The antibody Fv studied here covers a patch made mostly of loops, with a few strand residues, on the ferredoxin subunit of a bacterial biphenyl dioxygenase. A hydrophobic, proline-rich stretch runs through the patch, beside a more polar area of histidines and an arginine.

Target sequence: MALLTVAHVSELSPGEARAVEVGGRAIALFRREEGWYAIDNTCPHRGCPLAEGEVEKFLVTCPCHGSQFDIRTGAVVMPPALAPVRPYRVVVQGEDVQIEVP

Starting Fv: VH: QVQLVQSGAEVKKPGASVKVSCKAFGYTFTNYLIHWVRQAPGQGLEWVGWIFLIDGVSRYAQKFQGRVTMTRDTSISTAYMELSRLRSDDTAVYYCARQRAKKPYGFDSWGQGTMVTVSS VL: DIQMTQSPSSVSASVGDRVTIACQASQYIIDFVNWYQQRPGKAPQLLIYKADKLKSGVPSRFSGSGSGTDFTLTINSLQPEDFATYYCQQIYGELFTFGGGTKLEIK

In silico complex, binder last:
Amino acid sequence: MALLTVAHVSELSPGEARAVEVGGRAIALFRREEGWYAIDNTCPHRGCPLAEGEVEKFLVTCPCHGSQFDIRTGAVVMPPALAPVRPYRVVVQGEDVQIEVP
Amino acid sequence: QVQLVQSGAEVKKPGASVKVSCKAFGYTFTNYLIHWVRQAPGQGLEWVGWIFLIDGVSRYAQKFQGRVTMTRDTSISTAYMELSRLRSDDTAVYYCARQRAKKPYGFDSWGQGTMVTVSS
Amino acid sequence: DIQMTQSPSSVSASVGDRVTIACQASQYIIDFVNWYQQRPGKAPQLLIYKADKLKSGVPSRFSGSGSGTDFTLTINSLQPEDFATYYCQQIYGELFTFGGGTKLEIK
Repeated sequence: MALLTVAHVSELSPGEARAVEVGGRAIALFRREEGWYAIDNTCPHRGCPLAEGEVEKFLVTCPCHGSQFDIRTGAVVMPPALAPVRPYRVVVQGEDVQIEVP
Repeated sequence: QVQLVQSGAEVKKPGASVKVSCKAFGYTFTNYLIHWVRQAPGQGLEWVGWIFLIDGVSRYAQKFQGRVTMTRDTSISTAYMELSRLRSDDTAVYYCARQRAKKPYGFDSWGQGTMVTVSS
Repeated sequence: DIQMTQSPSSVSASVGDRVTIACQASQYIIDFVNWYQQRPGKAPQLLIYKADKLKSGVPSRFSGSGSGTDFTLTINSLQPEDFATYYCQQIYGELFTFGGGTKLEIK
């Protein structure tokens, strides 16, 4: 496991999300008022980018077909996706936002 | 006007299969999930499963696994539920209902129901 | 599967009364609860979605509340057309369940 810097804290405001590539993985990074979350960016239904989805509370809605995921755990919350996405630990070190990848 | 129209009542013997249709009018069929819900006489609502109409991905309640198949034909805006190895406790009204895929919080339109009677 | 325990199973009330119906989920489901009305011989109709949001065209005497595991449907100032059976429904995840229903009858 490695912590890799993917953003500066000032690059996202609460409510914003960004797709990042880190450790060969496409990851959706979310900033919320209470903290930061990261999950696989690829929706398991048809591969649409979750970073482009709308977020309400801790739920992201896939922009293509409306699957919803808990950004804290990666669990599927609304169909048509049938599988979860992988969550990643986010660590803020000073001004650096880091994601822990295998 | 949004409308879901179901096929007519069916009488079946135990061990047979039934296939109920649900034809959609007045909206873009493929932007929705179709759910199937049944109601035995004098009983409550029981969810059977859903099918996503764009690609046919489906999920069923555990008690129906292996006996139910949900399909659709997008060219005629019709969803289907087939229930096999029928038994008397499958006697119920079967409803189809739609759920919008992108803002999916309620079943906002229901078919009229199809009575399926299973008797020897 | 997430179970929805709905209470009471029946209630007798008069026109003009306030009625409250409860549902309890077997696990935390946020606000992923809908409420439906079913008149005898008819298909169910959506009243409330996401715990507290009124479907367009539904009278304002209907309201929903709750989050987490405990949810309530309230009908203020009952009208004759409100005598029906009411169901809660959880929609958390990919497997859905209904409560057992509450039959609202004229006293």

All structures and binding effects here are computed, and nothing is measured. Numbering is sequential along each chain, and binder residues carry VH or VL. Each design is compared with the baseline, the best variant up to that point.

## Design 1: VH K102R, VL I30E

Together, VH K102R and VL I30E are predicted to weaken binding. In CDR-H3, the lysine hydrogen-bonds to the backbone of target P63 and C64, while the CDR-L1 isoleucine rests against target F58 and L59. Arginine may fit that backbone less well, and glutamate brings charge to a nonpolar spot. The variant has no reliable pose, and the two effects cannot be separated.

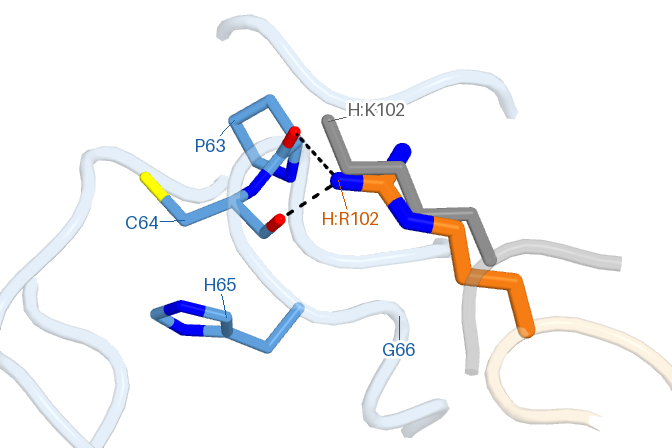
VH K102R near target P63, C64, H65 and G66, with the old side chain gray, the new one orange and the target blue. The close-ups each come from a single predicted structure, whose polar contacts are dashed; only those that persist from model to model count as bonds in the text.

## Design 2: VH D55N, VL G93E

Pairing VH D55N with VL G93E is predicted to weaken binding sharply. The CDR-H2 aspartate forms a salt bridge with target R46 and a hydrogen bond with target H45. The CDR-L3 glycine bonds backbone to backbone with target V77. No dependable pose emerges, so lost charge pairing and crowding both remain possible causes.

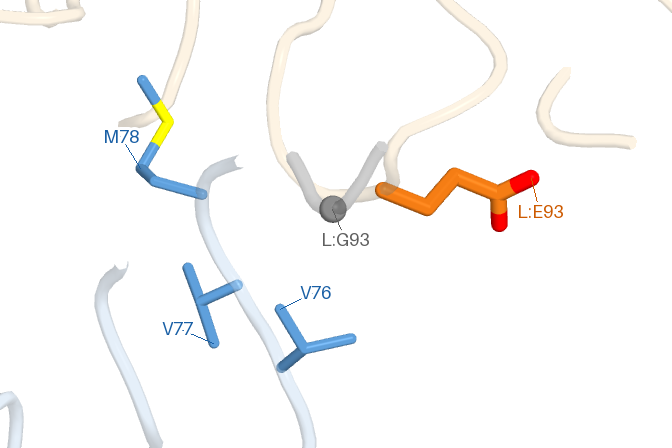
VL G93E, overlaid on the baseline pose, beside target V76, V77 and M78.

## Design 3: VH D55N, VL G93Y

Predicted binding also weakens greatly when VH D55N accompanies VL G93Y. Tyrosine adds bulk where the binder's backbone meets target V77, but the complex is too uncertain to show a clash. The shared VH mutation could account for both this result and the previous one.

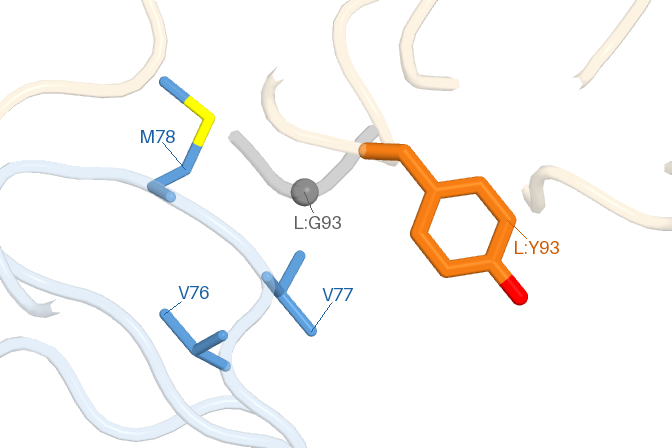
VL G93Y, placed on the baseline pose, with target V76, V77 and M78.

## Design 4: VH V57Y

VH V57Y is predicted to weaken binding by a large margin. The compact CDR-H2 valine touches target L82, as do VH W50 and VH R59. A tyrosine ring may be too large for this shared space, though no trustworthy pose confirms it.

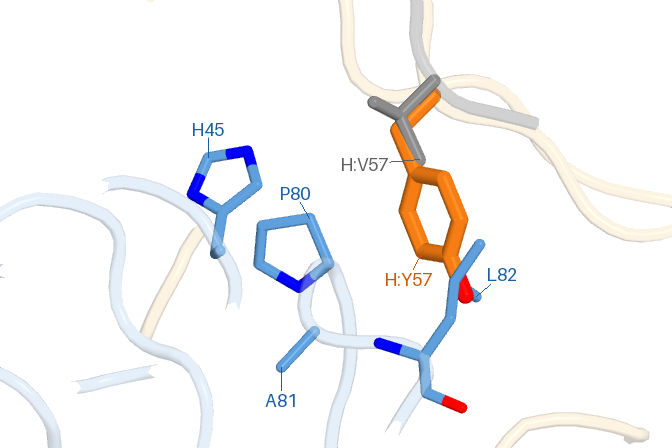
VH V57Y, superposed on the baseline pose, near target H45, P80, A81 and L82.

## Design 5: VH D55N

On its own, VH D55N is predicted to weaken binding severely, and the Fv cannot be placed with confidence. Asparagine keeps aspartate's size and can still hydrogen-bond, which points to the negative charge facing target R46 as the important feature. Since this mutation suffices for a large loss, designs 2 and 3 say little about VL G93.

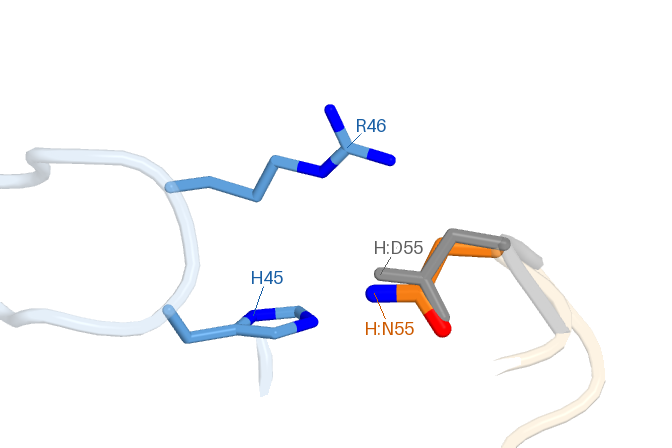
VH D55N, overlaid on the baseline pose, with target H45 and R46.

## Design 6: VL F32Y

VL F32Y is predicted to strengthen binding greatly and becomes the baseline. The CDR-L1 ring stays against target L59, V77 and M78, and its new hydroxyl hydrogen-bonds to target Q68. Adding a polar bond while keeping the ring's packing probably explains the gain.

Elsewhere, VL Y28, VL I30 and VL E94 pick up contacts with target F58, K57 and V76, respectively, while VL I91 loses target M78.

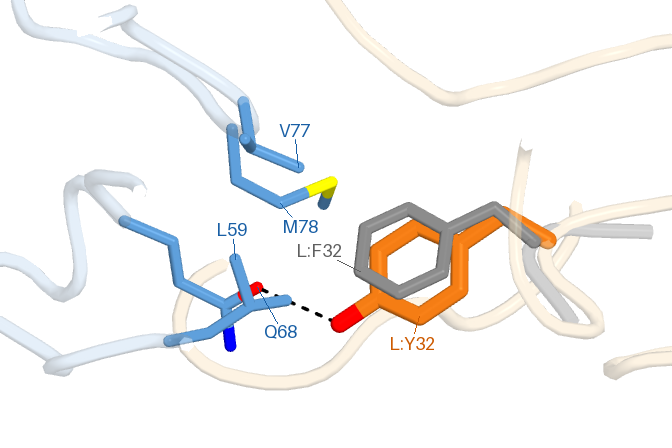
VL F32Y among target L59, Q68, V77 and M78.

## Design 7: VH A101S, VL Y92I

Combining VH A101S and VL Y92I gives much weaker predicted binding. The CDR-H3 alanine only grazes target H65, whereas the CDR-L3 tyrosine lies against target V77. Loss of the ring is a plausible cause, but neither mutation is tested alone and the pose is unresolved.

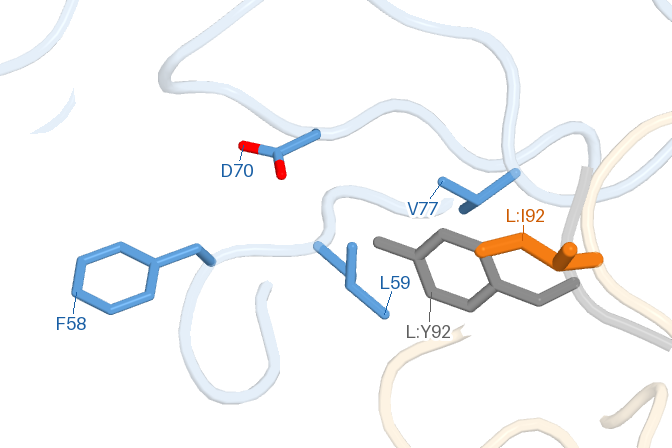
VL Y92I with target F58, L59, D70 and V77.

## Design 8: VH F52V, VH S58E

VH F52V with VH S58E, both in CDR-H2, is predicted to weaken binding substantially. The phenylalanine sits against target H45, H65 and P80, a group of rings that valine is probably too short to span. The serine merely brushes target L82, though a new charge there could also contribute. No reliable structure settles the question.

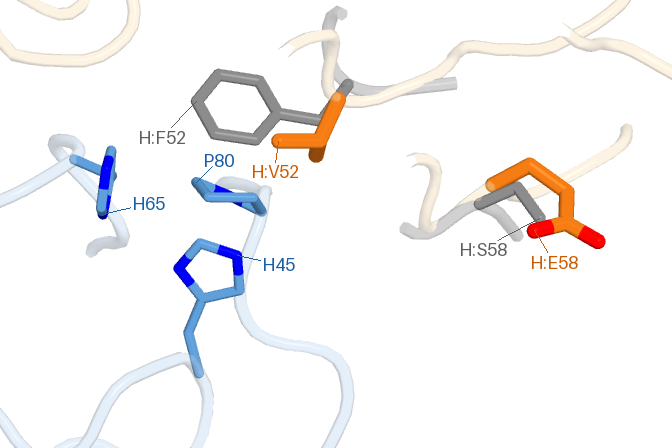
VH F52V and VH S58E with target H45, H65 and P80.

## Design 9: VH D55E

With VH D55E, predicted binding weakens steeply and the pose becomes uncertain. Glutamate keeps the charge but is longer by one methylene. Charge alone therefore seems insufficient: the carboxylate probably needs aspartate's reach to engage both target H45 and R46.

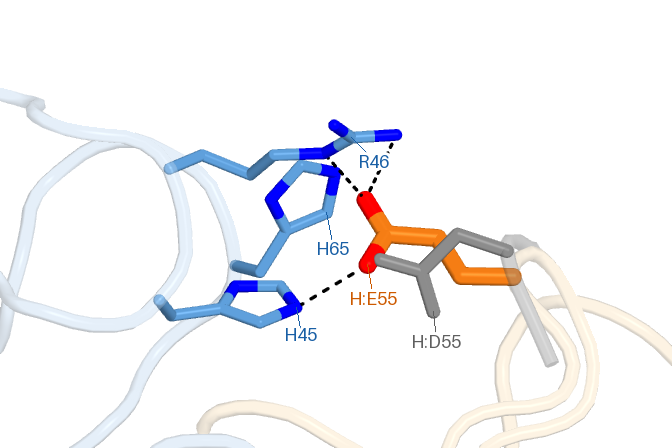
VH D55E beside target H45, R46 and H65.

## Design 10: VH W50I

VH W50I is predicted to weaken binding greatly. The broad CDR-H2 indole covers target P79, P80 and L82, and aromatic faces generally pair well with proline rings. Isoleucine is hydrophobic too, but likely cannot supply that flat surface. Its own contacts cannot be assigned reliably.

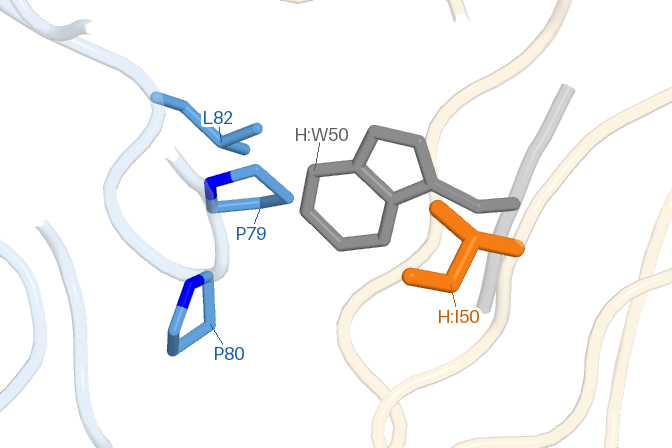
VH W50I with target P79, P80 and L82.

## Design 11: VH K103W

Modelled binding is far weaker with VH K103W. This CDR-H3 lysine makes only glancing contact with target M78, and the variant has no settled pose. The contacts do not explain so large a loss.

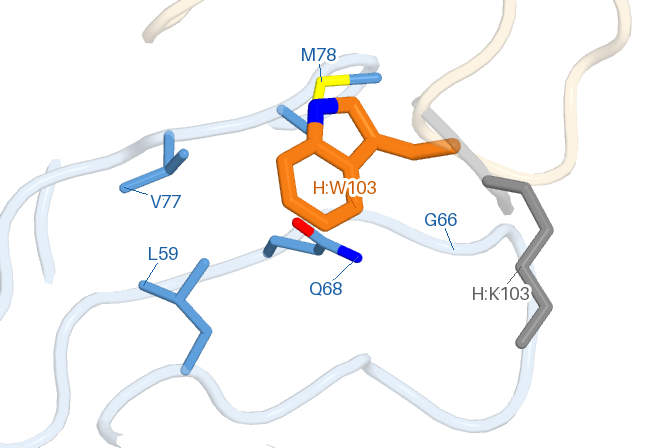
VH K103W, placed on the baseline pose, near target L59, G66, Q68, V77 and M78.

## Design 12: VH F52Q

VH F52Q is predicted to weaken binding sharply, leaving no credible pose. A flexible polar amide presumably replaces the phenyl ring poorly against target H45, H65 and P80. This single mutation supports the idea that losing the ring also matters in design 8.

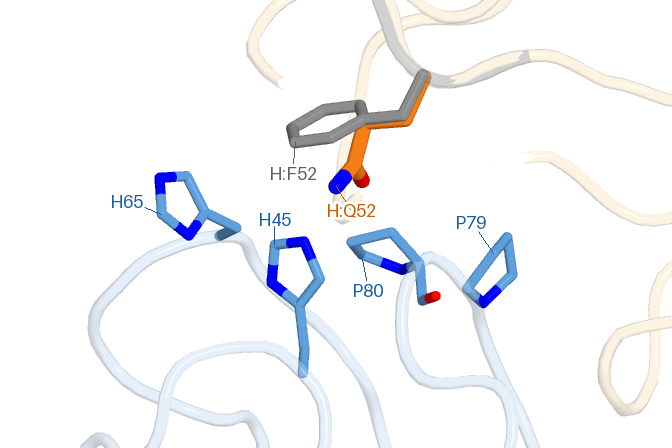
VH F52Q, superposed on the baseline pose, with target H45, H65, P79 and P80.

## Design 13: VH L33F, VH I34M

The CDR-H1 pair VH L33F and VH I34M is predicted to strengthen binding, and both join VL F32Y in the baseline. Leucine touches target P79, while phenylalanine reaches both P79 and P80. Neither residue at VH 34 makes steady contact with the target. Wider proline coverage is thus the likelier explanation, although no variant isolates it.

The gain comes despite VL Y28 losing target F58 and VL I30 losing target K57 and L59.

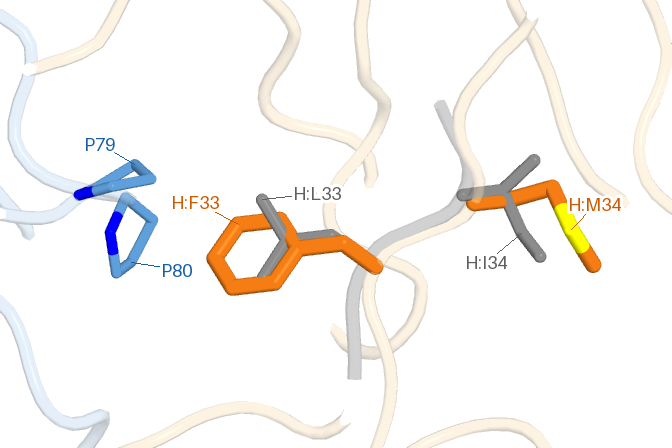
VH L33F and VH I34M with target P79 and P80.

## Design 14: VL E94L

VL E94L strengthens predicted binding and is carried forward. The CDR-L3 glutamate only skims target V76, A81 and L82 in the baseline, whereas leucine settles against target V76, P79 and L82. A branched hydrocarbon probably suits this nonpolar surface better than a carboxylate, which is costly to remove from water.

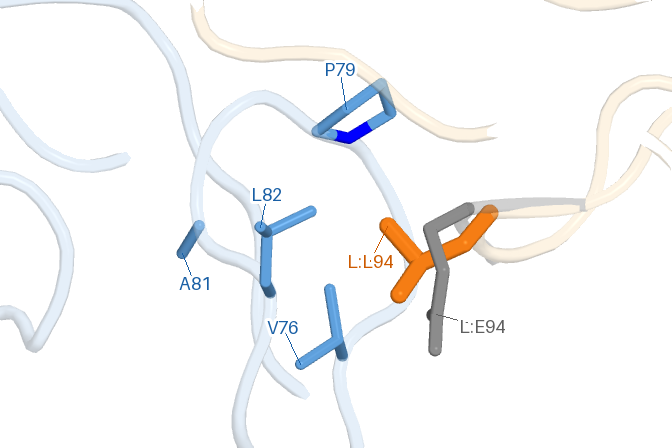
VL E94L among target V76, P79, A81 and L82.

## Design 15: VL G93I

VL G93I is predicted to weaken binding. The backbone hydrogen bond to target V77 survives, and VL Y28 and VL I30 regain the contacts lost in design 13, so the contacts do not account for the result. Glycine may allow a loop shape that isoleucine strains.

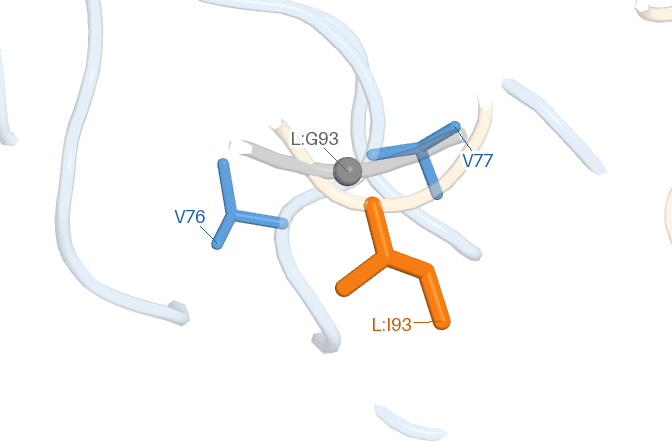
VL G93I beside target V76 and V77.

## Design 16: VL Y32E

Predicted binding becomes much weaker with VL Y32E. Glutamate still touches target V77, but lacks the tyrosine's hydrogen bond to target Q68 and its packing against target M78. VH W50 also loses target P80.

Gains elsewhere, including a salt bridge from VL D31 to target K57 and a hydrogen bond from VH K102 to the target P63 backbone, apparently do not compensate.

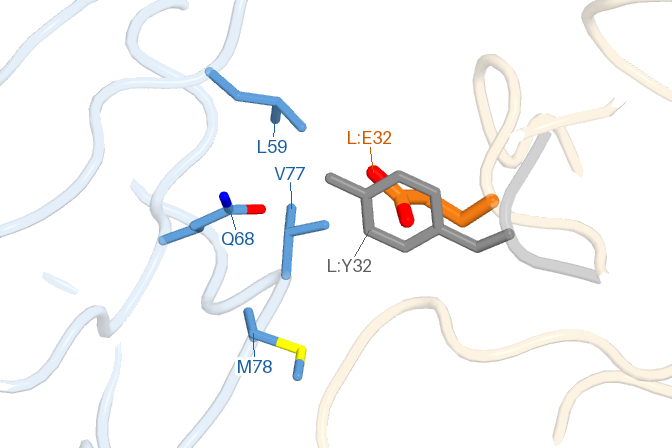
VL Y32E with target L59, Q68, V77 and M78.

## Design 17: VH D55R

VH D55R is predicted to weaken binding severely, with no dependable pose. It replaces the acidic partner of target H45 and R46 with a long, positive side chain that likely repels the target arginine. Like asparagine and glutamate, it fails to match aspartate in both length and charge.

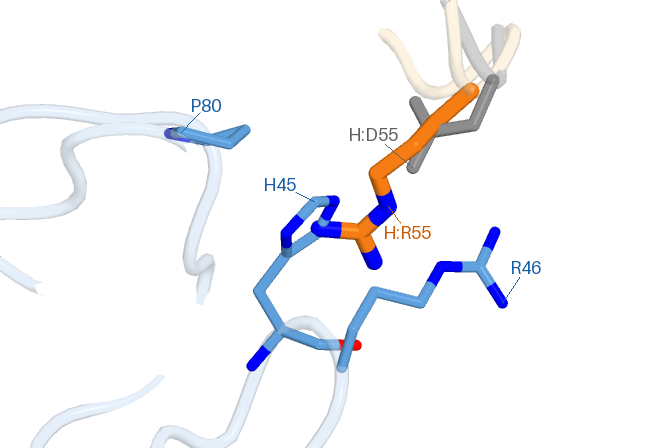
VH D55R, overlaid on the baseline pose, near target H45, R46 and P80.

## What the target wants

Design 14 ranks best overall. It carries VH L33F, VH I34M, VL F32Y and VL E94L, has a confidently modelled interface, and is predicted to bind far more strongly than the starting Fv.

Final Fv: VH: QVQLVQSGAEVKKPGASVKVSCKAFGYTFTNYFMHWVRQAPGQGLEWVGWIFLIDGVSRYAQKFQGRVTMTRDTSISTAYMELSRLRSDDTAVYYCARQRAKKPYGFDSWGQGTMVTVSS VL: DIQMTQSPSSVSASVGDRVTIACQASQYIIDYVNWYQQRPGKAPQLLIYKADKLKSGVPSRFSGSGSGTDFTLTINSLQPEDFATYYCQQIYGLLFTFGGGTKLEIK

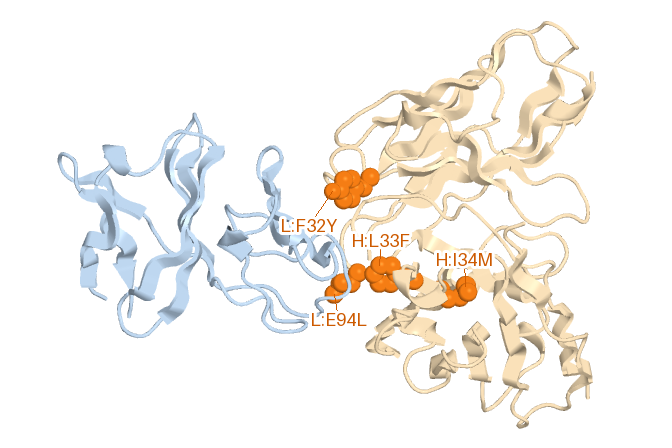
The whole final complex, with the target pale blue, the binder pale orange and side chains that differ from the start as orange spheres.

The predictions favor broad hydrophobic coverage of the target loop from V76 to L82. Aromatic rings at VH 33, 50 and 52 cover its prolines, with VH F52 also meeting target H45 and H65. Leucine at VL 94, a compact valine at VH 57, VH P104 and VL Y92 extend this packing.

The preferred polar contacts are specific: aspartate at VH 55 for target H45 and R46, and tyrosine at VL 32 for target Q68. The best design also keeps VL G93 bonded to the backbone of target V77 and VH K102 to that of target C64, though the lysine is never varied alone.

The predictions argue against changing the length or charge of VH D55, removing the rings at VH 50, VH 52 or VL 32, and adding bulk at VH 57, VH 103 or VL 93. They favor a nonpolar side chain over an acid at VL 94, and generally reward mutations that preserve a residue's existing contacts while extending them.